User: The target is segregation and condensation protein B from Eubacteriales.

Target sequence: MVKNETVQDQNAENVLAAPEAAVEAILFAAGHPVTYEKLSDVIGISVRDIKNLLSHMQPQYEKRGLQLLLYPETCQLSTKEEYAPYIREALGIRKGGNLSGSSMEVLAIIAYNQPTTRAFIDSIRGADSSYAMSSLLDKELITSAGRLDAPGRPMLYVTTDKFLRVFGLSSLAELPQNQAADFLREQSGEQQSMEVDSAKAQPESRE

Starting binder: MAKRKKLSAKEKRELRKRVKRGKRVANDPIEAYESGIPLDPEERKPATRFLYLLAELFLGVKKKIKK

Predicted structure:
């Protein structure tokens, strides 16, 4: 058993901080939002104590490349947006290029369910949306719109006026709403190369 | 609470083909706008329909946007 040579592993003072380290490891490994209830179950302390723990942890990320995002029912460890340029360069993601499929997914979720939080988007997609959010912010297709009045005060996101201009909408009400027919119509017209007058025709006022 | 209609295997294949093609089409208005020569409004409709397709895939519920 016993060797003092083991340097006591410095765990003597970590007995109290072990919950913070465990939560950090869980959030890092998950790569998506995790509920406070799940953390409570795994760590073995109340949801209230989990939230207090996370509030204590959050400032520790102030000078790190990561941030601890606290939402009403979930929390997440993610990269900070200010480091997106470094991440893009290292991973080969060009600024100003076409949006990835992931970015289009996130844009669609926001457009049809705004205002919304990153945690909701990640939950719906089952994947981390950090890079997609950065791309959309860089292109100014989305913006922050205040914070949700809930524990953690998570940021809310909405589409911008630029989104409307880029997609040719005068308002969000013009987004497609009854899409089965429109989708089928688009499919049937896919062979036709027309800049024809068809869409310009007068309204369908006939019965 | 709206019920989602189940998709057949054929419908799922067709949907995947449309999603793949739609990713390219949905970028056309963004690329044109950033070049300084926006598309005409009618030329942008395929992109907005693709956004609806993605929203339906992920949200699973038709969501009406009030006027």
């Amino acid at each position: 058993m016993v060797k003092n040579e083991t340097v006591q592993d410095q765990n003597a003072e970590n007995v109290l901080a072990a919950p913070e380290a465990a939560v950090e490891a869980i959030l890092f490994a998950a790569g998506h939002p995790v509920t406070y209830e799940k953390l409570s179950d795994v760590i073995g302390i109340s949801v209230r104590d989990i939230k207090n723990l996370l509030s204590h942890m959050q400032p520790q990320y102030e000078k790190r490349g990561l941030q601890l995002l606290l939402y009403p029912e979930t929390c997440q460890l993610s990269t900070k947006e200010e480091y997106a340029p470094y991440i893009r360069e290292a991973l080969g993601i060009r600024k100003g290029g076409n949006l990835s499929g992931s970015s289009m997914e996130v844009l669609a979720i926001i457009a049809y369910n705004q205002p919304t939080t990153r945690a909701f988007i990640d939950s719906i997609r089952g994947a981390d949306s950090s890079y997609a959010m950065s791309s959309l912010l860089d292109k100014e297709l989305i913006t922050s719109a205040g914070r949700l009045d809930a524990p953690g005060r998570p940021m809310l996101y909405v589409t911008t006026d630029k989104f409307l201009r880029v997609f040719g909408l005068s308002s969000l009400a013009e987004l497609p709403q009854n899409q089965a027919a429109d989708f089928l119509r688009e499919q049937s017209g896919e062979q036709q190369s027309m800049e024809v007058d068809s869409a310009k025709a007068q309204p369908e006022s006939r019965e | 609470m709206a019920k989602r209609k189940k998709l057949s295997a054929k419908e799922k294949r067709e949907l995947r083909k449309r999603v793949k093609r739609g990713k390219r089409v949905a970028n056309d208005p963004i690329e044109a706008y950033e070049s300084g020569i926006p598309l005409d409004p009618e030329e942008r409709k395929p992109a907005t329909r693709f956004l609806y397709l993605l929203a339906e895939l992920f949200l699973g519920v038709k969501k009406k946007i009030k006027k």

All structures and binding outcomes here come from computed predictions, not measurements.

What happens when the binder takes the edits E14Q and K63P?

Expert: Predicted affinity falls sharply. In the starting binder, E14 has no lasting contact with the target, while K63, in a loop, hydrogen-bonds to target N113. The mutant cannot be placed reliably on the target, so its contacts are unknown and neither edit can be singled out. The starting binder remains the parent sequence.

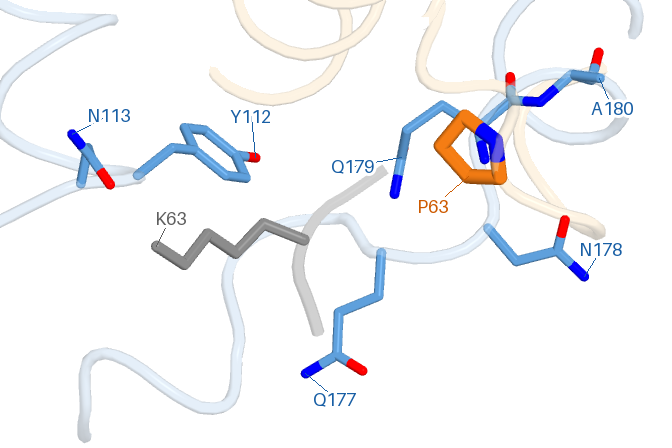
K63P near target Y112 and N113, with the mutant overlaid on the parent's pose and the old side chain gray, the new one orange and target residues blue. The close-ups each come from a single predicted structure, whose polar contacts are dashed; the text counts only contacts that most of the models share.

User: What about R21G with E42R?

Expert: This pair is predicted to be severely damaging. Neither binder residue touches the target consistently, and the mutant has no dependable binding pose, so contacts offer no explanation. Glycine could weaken the first helix, and the charge reversal in the second could upset the electrostatics, but both are guesses. The edits are dropped.

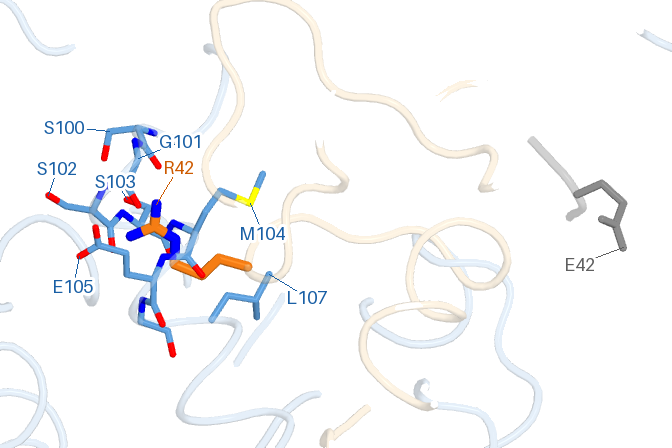
E42R with target S100 through L107, the mutant overlaid on the parent's pose.

User: How does the mutant with E31N and T48Q fare?

Expert: It is expected to enhance affinity. In the binder's first helix, E31 only grazes target N98, whereas N31 hydrogen-bonds to it. In the second helix, T48 rests against target F167 and P176. Q48 keeps the P176 contact, reaches target L169 and hydrogen-bonds to the backbone of F167.

Amide side chains can both donate and accept hydrogen bonds, which plausibly suits these sites, though the binder also repositions and the credit cannot be divided. This mutant becomes the parent sequence.

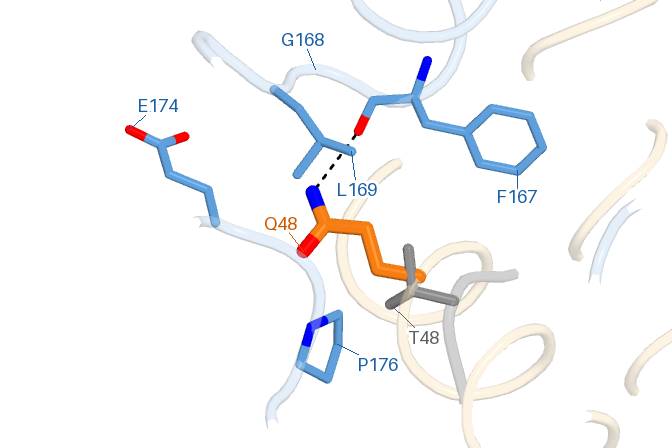
T48Q beside target F167, L169 and P176, with the old binder overlaid on the new pose.

User: And K3V?

Expert: Predicted affinity is essentially unchanged. Binder position 3 lies in the N-terminal loop, where neither lysine nor valine holds on to the target. The binder settles a little differently, but the parent sequence keeps K3.

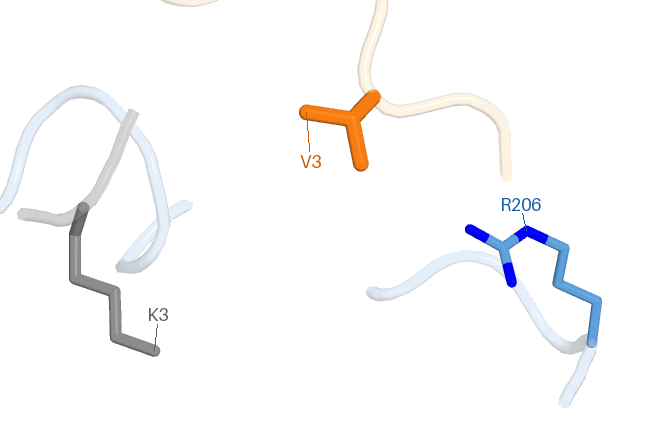
K3V near target R206, with the old binder overlaid on the new pose.

User: What does K23V do?

Expert: Predicted affinity rises substantially. K23, in the binder's first helix, only brushes target G101 and M104, while V23 nestles against both as the pose adjusts. Glycine and methionine offer a largely nonpolar surface, which probably suits a compact hydrophobic side chain better than a long, flexible, charged one. As the only edit, K23V gets the credit, and it joins the parent sequence.

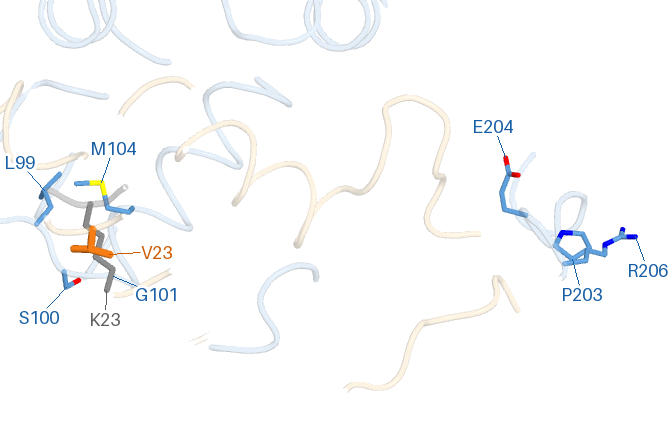
K23V with target G101, M104 and their neighbors.

User: What comes of A2I?

Expert: The edit is computed to be neutral. Binder A2 has no stable partner on the target, and although the pose moves, the larger isoleucine finds none either. The parent sequence stays as it is.

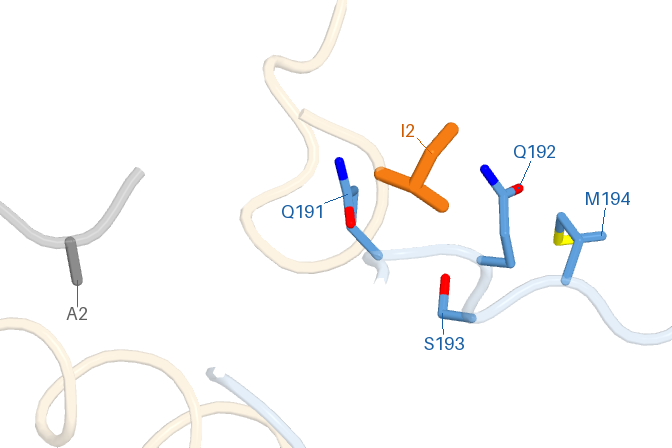
A2I near target Q191 through M194, with the old binder overlaid on the new pose.

User: How about R44Q together with Y52L?

Expert: Together they are predicted to improve binding. Both sit in the binder's second helix. In the parent sequence, R44 lies against target F167 and G168. Q44 keeps those contacts and hydrogen-bonds to the backbone of target R165 and V166, as R44 did in the starting complex. L52 covers target Y112, P176 and Q177 just as Y52 does, but without the hydrogen bond to Q177.

Glutamine may reach that backbone more comfortably in the rearranged complex, and the tyrosine hydroxyl looks dispensable, but neither edit is tested alone. Both are carried forward.

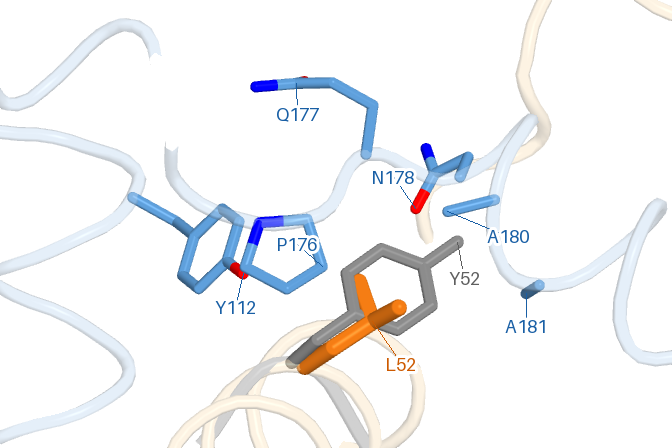
Y52L beside target Y112, P176 and Q177, with the old binder overlaid on the new pose.

User: What is the effect of V23Y and R49M?

Expert: The combination is computed to be unfavorable. Binder Y23 retains valine's contacts with target G101 and M104 and adds a hydrogen bond to target E105. Binder R49 hardly reaches target L184, whereas M49 leans against target P176 and F183.

These new contacts do not explain the decline. The binder moves, perhaps to make room for the tyrosine ring, but either edit could be responsible. The parent sequence keeps V23 and R49.

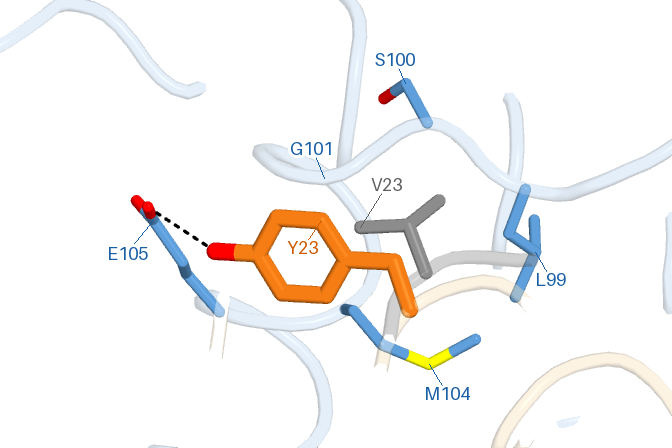
V23Y with target G101, M104 and E105.

User: And A26D with N27Y?

Expert: They are expected to reduce affinity drastically. In the binder's first helix, A26 sits against target M104, while N27 touches target N98, L99 and M104 and hydrogen-bonds to the L99 backbone. No trustworthy pose emerges for the mutant.

Aspartate would put a charge against methionine, and tyrosine would replace a small hydrogen-bonding amide with a bulky ring. Either could plausibly disrupt this close fit, and neither is kept.

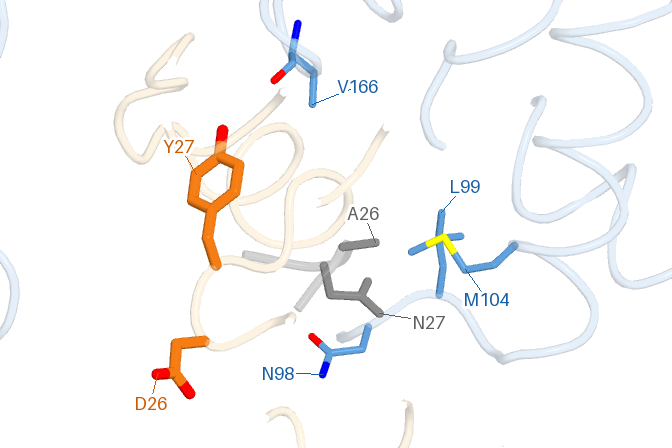
A26D and N27Y near target N98, L99 and M104, with the mutant overlaid on the parent's pose.

User: What does A2I do in the current parent sequence?

Expert: Again, predicted affinity hardly moves. Binder A2 now skims target E204, while I2 has no persistent contact. As the complex readjusts, binder L52 also loses touch with target Q177, at no evident cost. The edit is left out.

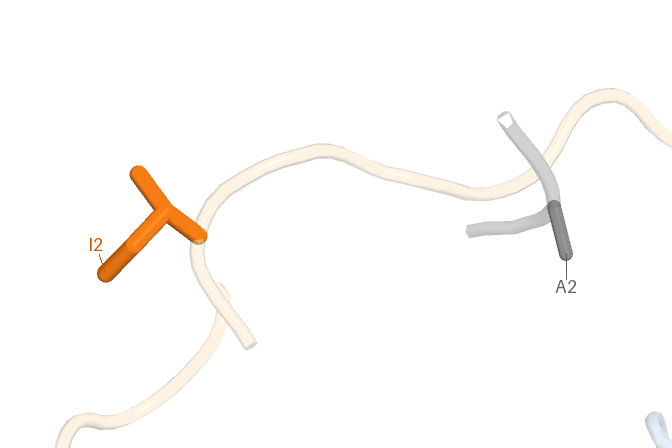
A2I with the old binder overlaid on the new pose and no target residue close enough to draw.

User: What about K63P on its own?

Expert: It is predicted to be tolerated, with no clear gain. In this parent sequence, K63 only grazes target N178. P63 rests against target Y112, and in the altered pose binder L52 picks up target N178.

So this loop can accept proline. That does not prove E14Q caused the earlier large drop in predicted affinity, because the parent was different and its K63 still hydrogen-bonded to target N113. The parent sequence retains lysine.

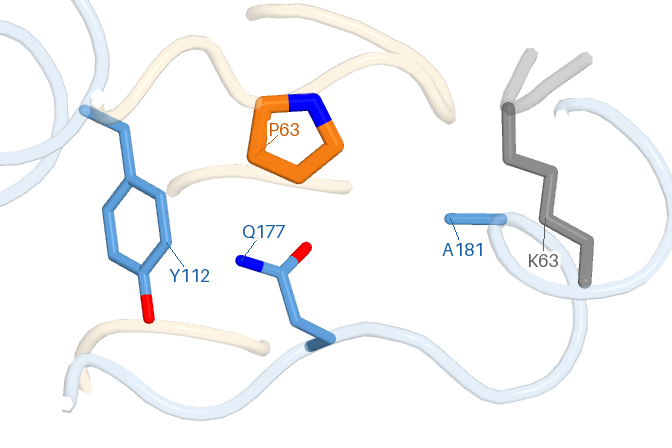
K63P near target Y112 and Q177, with the old binder overlaid on the new pose.

User: How do F58L and K67N turn out?

Expert: Predicted affinity stays about level. F58, in the binder's second helix, spans target E105, I109, I124 and R125, while the smaller L58 reaches only E105 and I109. The pose changes and binder L59 loses target Y112. At the binder's C-terminus, neither K67 nor N67 engages the target.

The contacts alone don't explain why a smaller footprint costs so little, though leucine may preserve the hydrophobic contact that matters most. Neither edit is adopted.

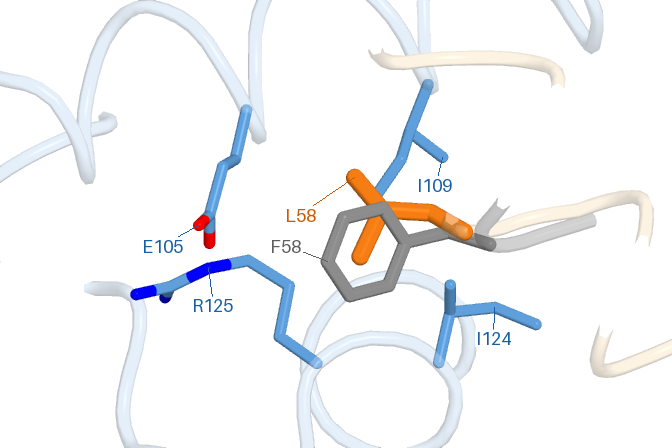
F58L with target E105, I109, I124 and R125.

User: What if the binder gets K62E and K67E?

Expert: The two charge reversals are computed to be neutral overall. Binder K62 touches target S205, a contact E62 gives up as the binder resettles, and position 67 stays free of the target. Positive charge at these loop positions seems to matter little. The parent sequence is unchanged.

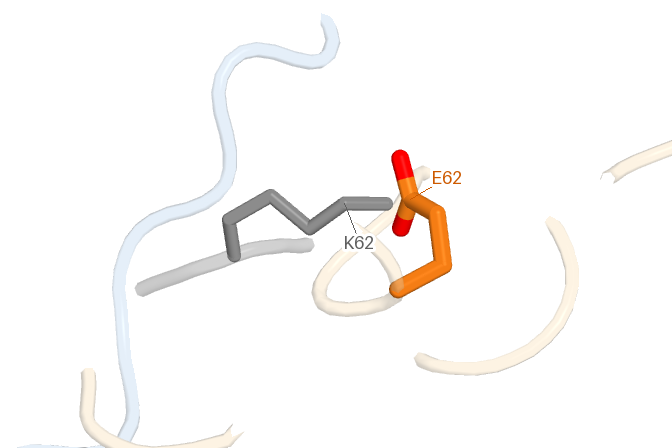
K62E with the old binder overlaid on the new pose and no target residue close enough to draw.

User: And A47S with K62R?

Expert: This mutant is predicted to impair binding. Binder S47 contacts target F167, as A47 does, while R62 trades target S205 for a glancing contact with target I124. The binder shifts and loses contacts elsewhere: its I30 leaves target F167, its Y33 no longer hydrogen-bonds to target R165, and its P38 leaves target L69.

Losing S205 is an unlikely cause, since the mutant with E62 loses it too. A polar hydroxyl against the F167 ring may be the problem, but the edits are not separated. Both are discarded.

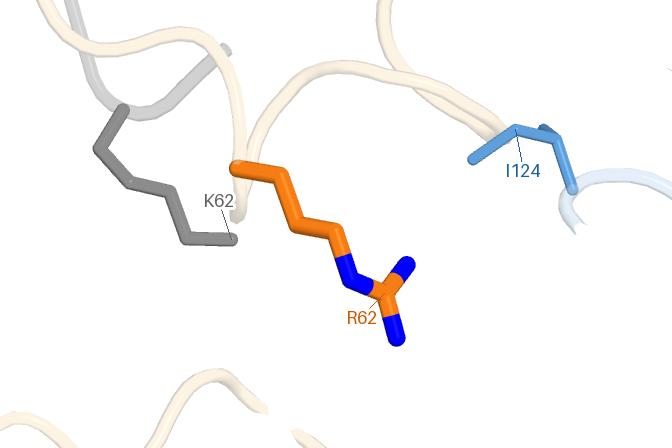
K62R near target I124, with the old binder overlaid on the new pose.

User: What happens with A2E and K67H?

Expert: There is no appreciable change in predicted affinity. Binder E2 lacks alanine's faint contact with target E204, and H67, like K67, has no steady partner. The pose moves and binder I30 gains target K139, without evident benefit. The parent sequence stands.

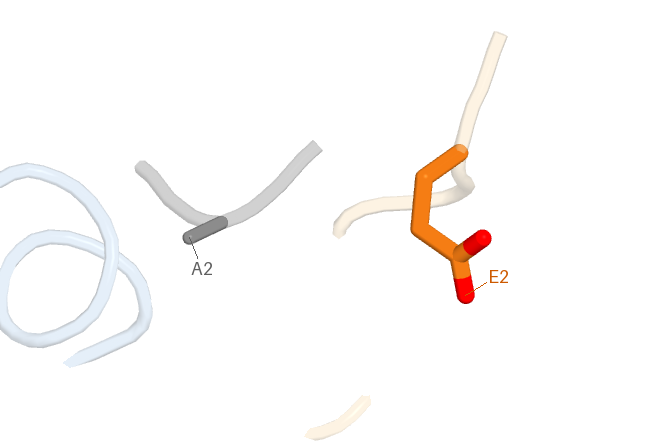
A2E with the old binder overlaid on the new pose and no target residue close enough to draw.

User: Which design comes out best overall?

Expert: The one carrying K23V, E31N, R44Q, T48Q and Y52L. Its predicted affinity is far higher than the starting binder's, and its interface is modelled with confidence.

Final binder: MAKRKKLSAKEKRELRKRVKRGVRVANDPINAYESGIPLDPEEQKPAQRFLLLLAELFLGVKKKIKK

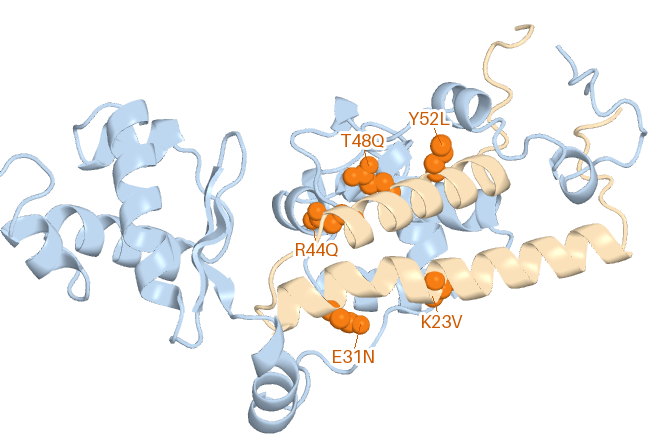
The final complex, with the target pale blue, the binder pale orange and the side chains that differ from the start as orange spheres.

User: What does this target want from a binder?

Expert: The predictions favor two helices with hydrophobic contacts bordered by hydrogen bonds. On the binder's first helix, the clearest preference is a compact nonpolar residue, valine, at position 23 against target G101 and M104. Binder A26 and N27 are best kept beside target M104 and L99, and binder P29, I30 and Y33 cover target V166. Binder E34 forms salt bridges with target K139 and K162.

On the second helix, binder A47, F50, L51, L54, A55, F58 and L59 form a nonpolar face over target M104, A108, I109, Y112, I124 and F167. Most of these are never varied, so their role is inferred from contacts. Leucine appears sufficient at binder positions 52 and 58.

Neutral amides are favored at the edges, although the evidence comes from paired edits: binder N31 bonds to target N98, and binder Q44 and Q48 bond to the target backbone from R165 to F167.

The predictions argue most strongly against A26D with N27Y, R21G with E42R, and E14Q with K63P, so even residues away from the interface can matter. They also disfavor V23Y with R49M and A47S with K62R. Edits at binder positions 2, 3 and 67 offer little. Overall, they favor small, well-fitting side chains near target M104 and F167, with amides placed to reach the nearby backbone.